Binder substitutions against a MobA-like NTP transferase domain-containing protein

The target is a MobA-like NTP transferase domain-containing protein from Bacillales.

Target sequence: MTHTAIVLAAGRSSRMGTLKGLLPWQGTTLFEHQLQNLMESVFSDIVVVLGYKAEEFIPIAKKYPIKIIMNEQFHEGKCSSIISGVKTAVKSAETILITSVDQPLQSFTVNRLAESLAKSGGLIAVPSHQCKRGHPILFSAQLRSDLLSIKEERMGLRFVIQKHEKALLEVPVENDEIHLNLNKQADYINALKK

Starting minibinder, 80 residues: KELTLEEFKIEYYRLLMAVKQKIIEYRDSEDEEDKKLLEKYRAARDFILGYDKSVKQGKDKEFEKVSKEGAKEDIVKLLQ

Here is the predicted structure of the unmutated complex.
């Protein structure tokens, strides 16, 4: 089973004042943390979508056996970056993971998502802890056309998730790291205190 | 000529990706020789993953260097 991961790193970090992906995280940067965890997972097709200040990320990304693409429309929102990534996913992909640099992941979590989706025949897998859904989100490639059709005015990925709610799996994991969303400097500082 | 630890890790990530792709290629084969080869690919993946964990924990640099070069050659032969 071929698993594709799309790493979104195209957006501005306007609320942080700095590029989020280059913030220190667990002995490296958030961007490299994501790449390393995906390399150590079952994911064999990794697509990095760059945009805002892409030149800062390219030297890091080139160290890994991954695909690098540029989204010139990054100003329009996350949907354009997701669509660019899905178009670049290998055609044999059976699942598509969508993740961002501000939502640090663990290889264990994404392996559990892939395993659970394969066993159930569902269409979407999300991790959960204490009955609260988290990140990242794994989609069956059967939803490729839905993912290519997302629009900002229609709530992007939330629309796809809502449309297929009955085929969504909540996959239990043992920690709350899946709930991290490093949108502001305070979020990042609080996450470092652990 | 010797690689830095960082350069060596980058080469191991390239081998890890190739090994993961071989596991996918052979995973569903019913052929007994393919099943034996699949077990070797899985062992190579586990070795690379276990090695990287030891490096991240700051364990024994002398052991790391010796294991790197021998294991790399074995994995390259396996992928040919």
């Amino acid at each position: 089973m071929t698993h594709t991961a799309i790493v979104l790193a195209a957006g501005r970090s306007s609320r942080m004042g700095t590029l989020k992906g280059l913030l220190p995280w667990q002995g490296t940067t958030l961007f490299e943390h994501q790449l390393q965890n995906l390399m150590e997972s079952v994911f064999s097709d990794i697509v990095v979508v760059l945009g805002y200040k892409a030149e800062e990320f390219i030297p890091i990304a080139k160290k890994y056996p991954i695909k690098i693409i540029m989204n010139e429309q990054f100003h329009e929102g996350k949907c354009s970056s997701i669509i660019s990534g899905v178009k670049t996913a290998v055609k044999s992909a059976e699942t598509i993971l969508i993740t961002s640099v501000d939502q640090p992941l663990q290889s264990f979590t994404v392996n559990r998502l892939a395993e659970s989706l394969a066993k159930s025949g569902g269409l979407i897998a999300v991790p959960s802890h204490q009955c609260k859904r988290g990140h990242p989100i794994l989609f069956s490639a059967q939803l490729r056309s839905d993912l290519l059709s997302i629009k900002e005015e229609r709530m992007g990925l939330r629309f796809v998730i809502q449309k297929h709610e009955k085929a969504l799996l909540e996959v239990p994991v043992e920690n709350d790291e899946i709930h991290l969303n490093l949108n502001k400097q305070a979020d990042y500082i609080n996450a470092l205190k652990k | 000529k010797e690689l830095t630890l960082e350069e060596f890790k980058i080469e191991y990530y390239r081998l890890l990706m190739a090994v993961k792709q071989k596991i996918i290629e052979y995973r569903d084969s019913e052929d007994e020789e393919d099943k034996k080869l699949l077990e070797k690919y899985r062992a190579a993946r586990d070795f690379i993953l276990g090695y990287d964990k030891s490096v991240k924990q700051g364990k024994d640099k002398e052991f790391e260097k010796v294991s790197k070069e021998g294991a790399k050659e074995d994995i390259v032969k396996l992928l040919q």

All structures and binding effects described here are computed predictions, not measurements.

The first design carries p.Met17Asn in the binder's first helix, where methionine nestles against target Met39, Ser44, Ile46 and Pro65. The binder ends up with far worse predicted binding than the start, and it cannot be placed reliably on the target. A short, polar amide probably makes a poor partner for this largely hydrophobic patch.

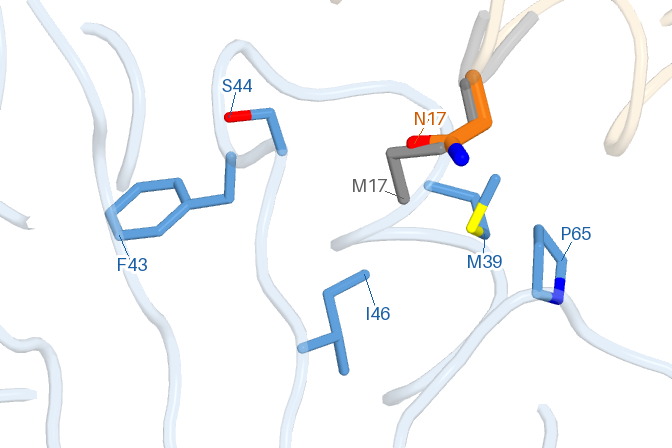
p.Met17Asn overlaid on the earlier pose, with the old side chain gray, the new one orange, and target Met39, Ser44, Ile46 and Pro65 blue. Throughout, dashed lines are the polar contacts of just the one model drawn; the text counts only contacts that most of the models share.

Next, p.Met17Val puts valine in place of the same methionine. This brings a large predicted loss of affinity, again without a dependable bound structure. Hydrophobicity alone seems insufficient: valine lacks methionine's reach, and its beta branch is less comfortable in a helix.

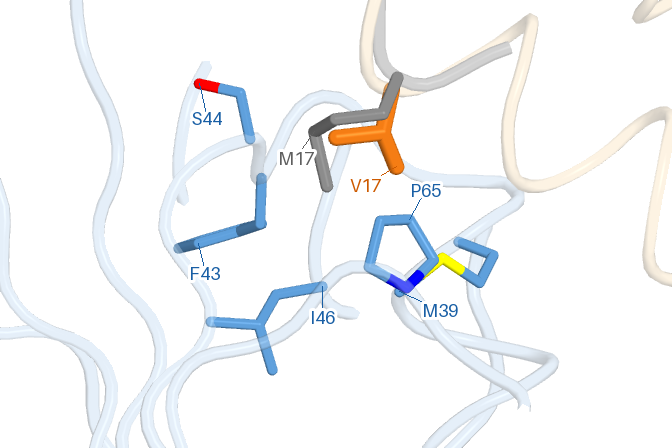
p.Met17Val beside target Met39, Phe43, Ser44, Ile46 and Pro65.

In p.Glu6Trp/p.Ile24Leu, the outgoing glutamate forms a salt bridge with target Lys63 while lying near the like-charged Glu32, and the isoleucine rests on target Met1. Modelled binding is weaker than that of the running best, still the starting design. The pose is too uncertain to explain why, and neither substitution can be blamed individually.

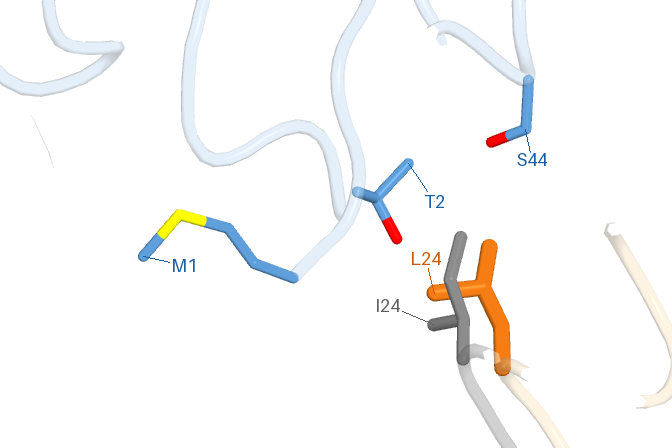
p.Ile24Leu with target Met1, Thr2 and Ser44.

The design p.Glu6Asn/p.Tyr13Gln changes that glutamate along with a first-helix tyrosine, which lies against target Gln36, Met39 and Tyr64 and hydrogen bonds to Glu40. Affinity is expected to fall sharply. No trustworthy complex emerges, though losing the aromatic packing, the salt bridge or both could account for the drop.

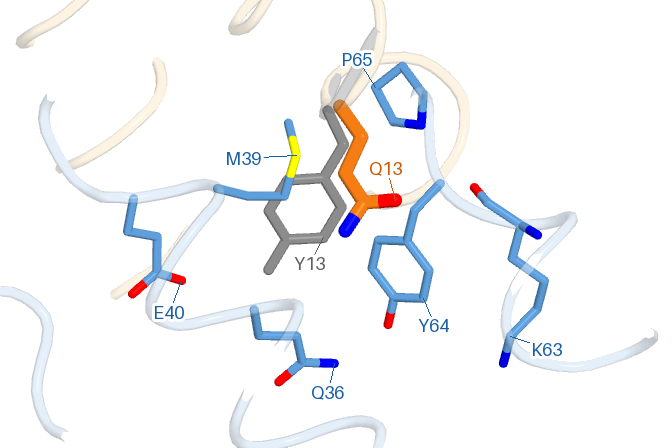
p.Tyr13Gln overlaid on the earlier pose, near target Gln36, Met39, Glu40 and Tyr64.

Farther along the first helix, p.Gln21His replaces a glutamine that only grazes target Ser44. In silico, this should raise affinity. The histidine sits against Ser44 and hydrogen bonds to its backbone, so a ring offering both a flat surface and polar nitrogens may suit this loop. This design becomes the running best.

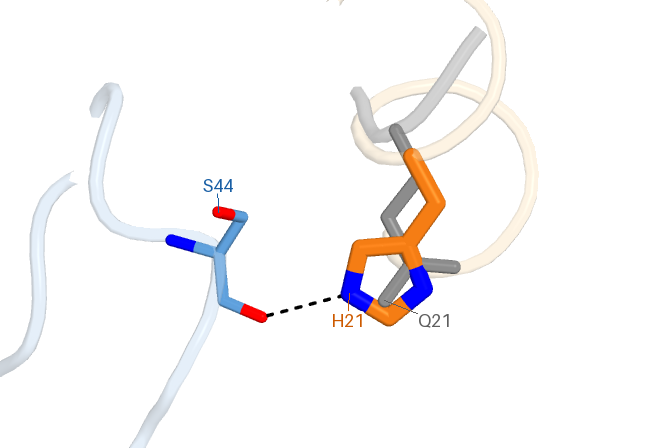
p.Gln21His next to target Ser44.

On that background, p.Met17Tyr/p.Lys56Ala alters the methionine on the target's Met39 and Ile46 patch and a second-helix lysine that pairs with target Glu40. Predicted binding heads steeply downward, and the binder's placement is unresolved. Tyrosine may be too bulky and rigid for the methionine's site, but the salt bridge is removed too, so this design cannot separate the causes.

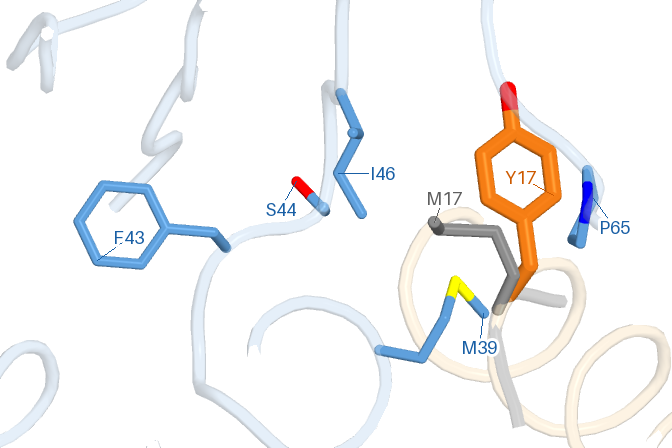
p.Met17Tyr among target Met39, Phe43, Ser44, Ile46 and Pro65.

With p.Tyr13Lys, only the tyrosine facing target Gln36, Met39, Glu40 and Tyr64 changes. The binder is predicted to bind far worse than the running best, with no convincing pose. Lysine could in principle pair with Glu40, but a charged, flexible chain probably covers Met39 and Tyr64 poorly.

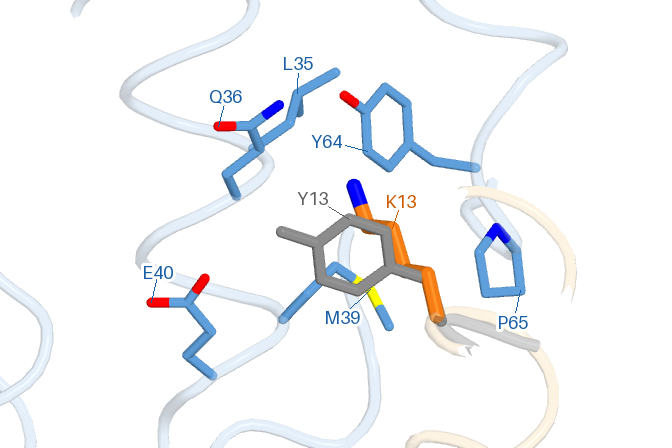
p.Tyr13Lys overlaid on the earlier pose, with target Gln36, Met39, Glu40 and Tyr64.

The substitution p.Tyr13Val offers those same target residues a small nonpolar side chain. The result is a large loss of computed affinity. There is no reliable structure to inspect, but valine may be too short to span the surface that tyrosine covers.

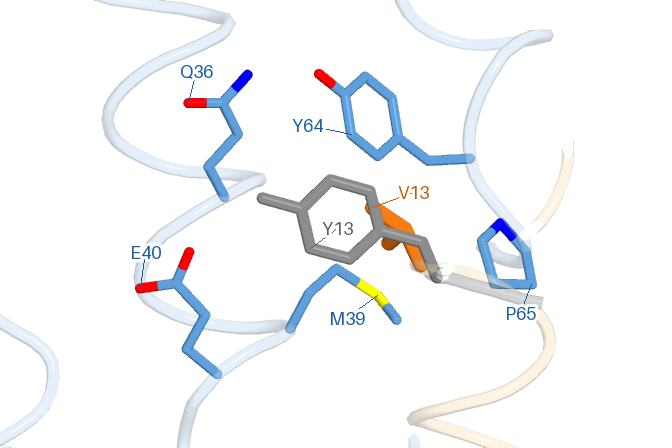
p.Tyr13Val overlaid on the earlier pose, facing target Gln36, Met39, Glu40 and Tyr64.

One position along, p.Arg14His replaces an arginine that brushes target Lys62 and Pro65. Predicted binding is stronger than that of the running best. Histidine leans on target Pro65 and hydrogen bonds to the backbone of Lys63. The compact ring probably fits this loop better, and shedding positive charge near the target's lysines may also help. Binder His14 is carried forward with His21.

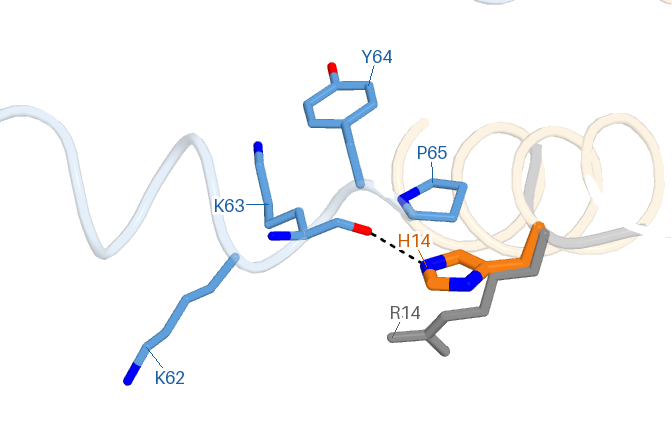
p.Arg14His alongside target Lys62, Lys63, Tyr64 and Pro65.

In p.Phe8Lys/p.Asp52Leu, the first-helix phenylalanine has no consistent target contact, while the second-helix aspartate sits close to the likewise negative target Glu40. Affinity is expected to increase greatly. Binder Lys8 also stays off the interface, Leu52 just skims Glu40, and binder Lys20 gains packing against target Ser44. Relief of charge repulsion is a plausible reason, although neither substitution is tested alone. Both join the running best.

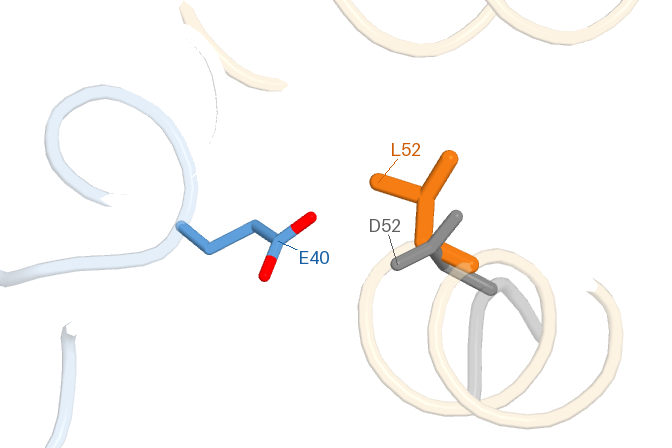
p.Asp52Leu near target Glu40.

The design p.Arg27Gln/p.Leu49Pro changes a first-helix arginine, now in only marginal contact with target Met1, and a second-helix leucine resting against target Glu40. By computation, the pair should lower affinity. The glutamine hydrogen bonds to the Met1 backbone, while the proline hardly reaches Glu40. Proline could cost packing and disturb the helix, but its effect is not isolated.

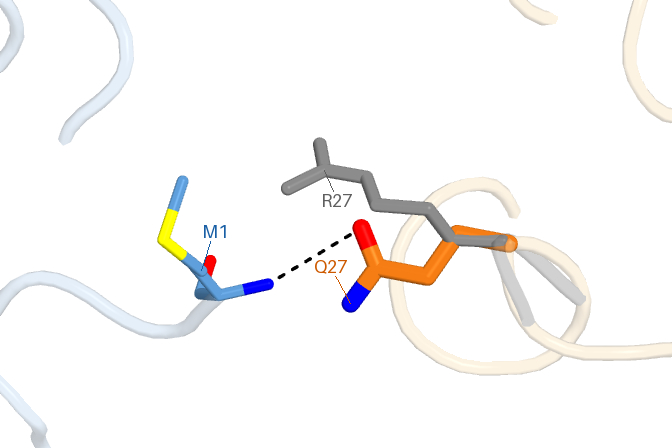
p.Arg27Gln beside target Met1.

With p.His21Gln/p.Ile23Val, the histidine on target Ser44 reverts to glutamine, and a nearby isoleucine with no lasting target contact is shortened. Predicted binding shows no clear move either way, so the running best stands. Glutamine keeps the hydrogen bond to the Ser44 backbone here, without the packing. That may explain the tie, and it suggests that histidine's earlier advantage depends on the surrounding sequence.

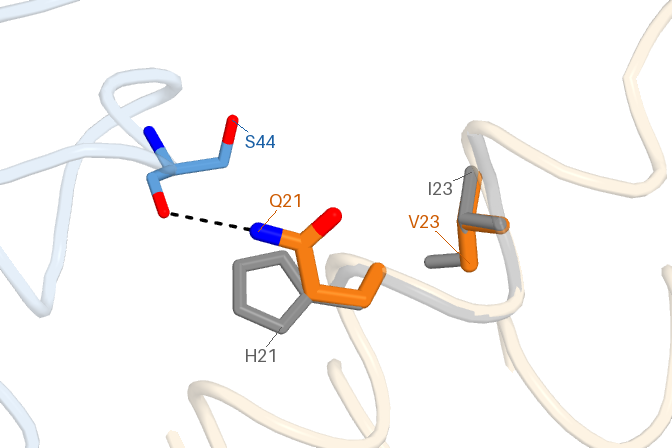
p.His21Gln/p.Ile23Val with target Ser44.

Next, p.Leu52Lys places a positive charge where leucine lightly touches target Glu40. The binder ends up binding far worse in the prediction. Lysine makes only glancing contact with Glu40 and forms no salt bridge, while binder Glu6 loses both its bridge to target Lys63 and its proximity to Glu32. The local contacts do not explain so large a drop, but leucine fares better here than either charged residue tried.

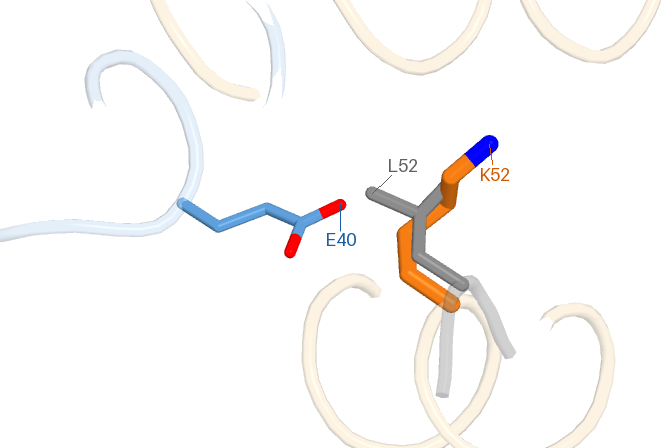
p.Leu52Lys next to target Glu40.

The pair p.Tyr13Leu/p.Lys56His replaces the tyrosine that covers target Gln36, Met39, Glu40 and Tyr64 and hydrogen bonds to Glu40, plus the lysine salt-bridged to Glu40. Predicted affinity is roughly at parity, and neither substitution is kept. Leucine retains packing with Gln36 and Met39, and histidine hydrogen bonds to Glu40. Binder Glu6 and Lys9 gain hydrogen bonds to target Gln36, and binder His14 meets target Tyr64. Meanwhile, binder Glu6 loses its bridge to target Lys63, and binder Lys20 its packing against target Ser44. Leucine may preserve enough nonpolar coverage, unlike valine or lysine, for these rearrangements to make up the rest.

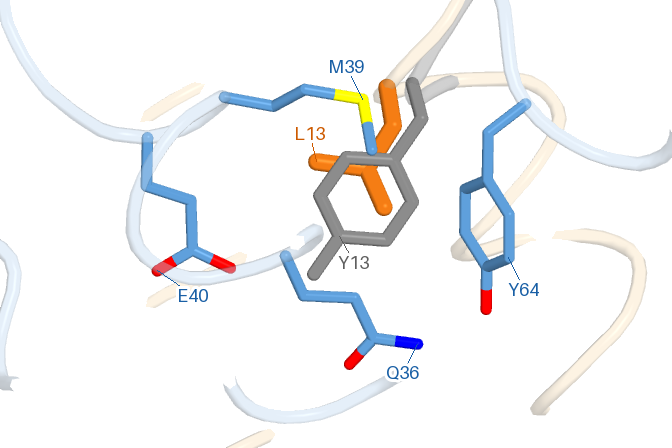
p.Tyr13Leu among target Gln36, Met39, Glu40 and Tyr64.

On its own, p.Lys56Ala removes the side chain that forms the salt bridge with target Glu40. Modelled binding is on par with that of the running best, which is retained. Alanine makes no persistent target contact, and binder Lys20 no longer rests against target Ser44. The bridge looks dispensable, which points to p.Met17Tyr as the likelier problem in the earlier pairing, although the background differs.

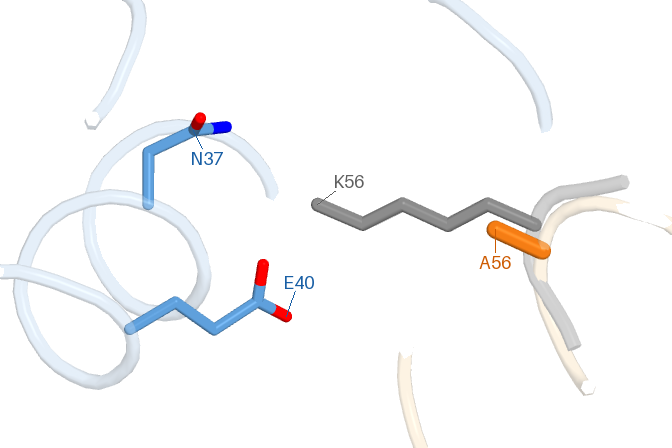
p.Lys56Ala with target Asn37 and Glu40.

The substitution p.Arg27Val replaces the arginine that grazes target Met1. Affinity is expected to stay about level, and the running best is unchanged. Valine touches Met1 just as lightly, and binder Lys20 again loses its packing with target Ser44. Position 27 probably contributes little in this background.

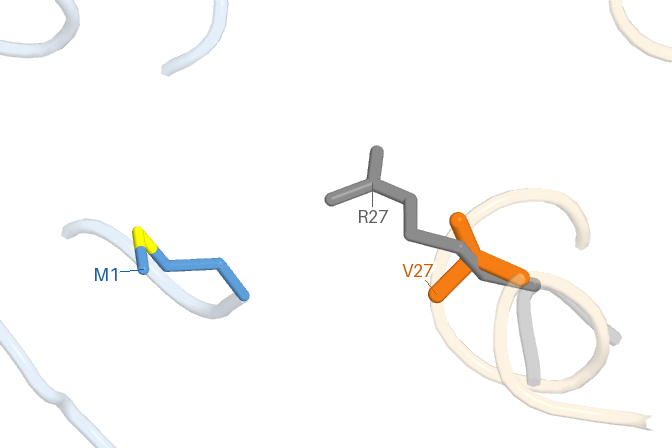
p.Arg27Val near target Met1.

The best design overall is p.Phe8Lys/p.Arg14His/p.Gln21His/p.Asp52Leu, with a confidently modelled interface and far better predicted binding than the start.

Final sequence: KELTLEEKKIEYYHLLMAVKHKIIEYRDSEDEEDKKLLEKYRAARDFILGYLKSVKQGKDKEFEKVSKEGAKEDIVKLLQ

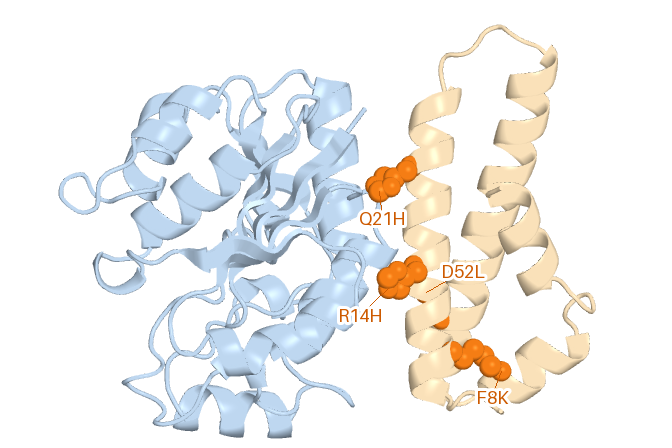
The whole final complex, with the target pale blue, the binder pale orange and the side chains that differ from the start as orange spheres.

Against this target, the predictions favor a helix with well-sized hydrophobic side chains around target Met39. Binder position 17 prefers methionine to asparagine, valine and probably tyrosine. Position 13 suits tyrosine, with leucine tolerated alongside p.Lys56His, and binder Ile10 adds packing against target Lys63 and Tyr64. Around this core, the favored side chains hydrogen bond to the target's backbone: binder His14 to Lys63, binder Lys20 to Met39, Ser41 and Phe43, and binder His21 (or glutamine in some backgrounds) to Ser44. Ile10 and Lys20 are never varied, so their roles are inferred from structure alone.

On the binder's second helix, the predictions favor keeping leucine at positions 49 and 52 beside target Glu40. Binder Lys56 appears replaceable, as does Arg27 on the first helix. The choices to avoid are small or highly polar residues at 13 and 17, aspartate or lysine at 52, and probably proline at 49.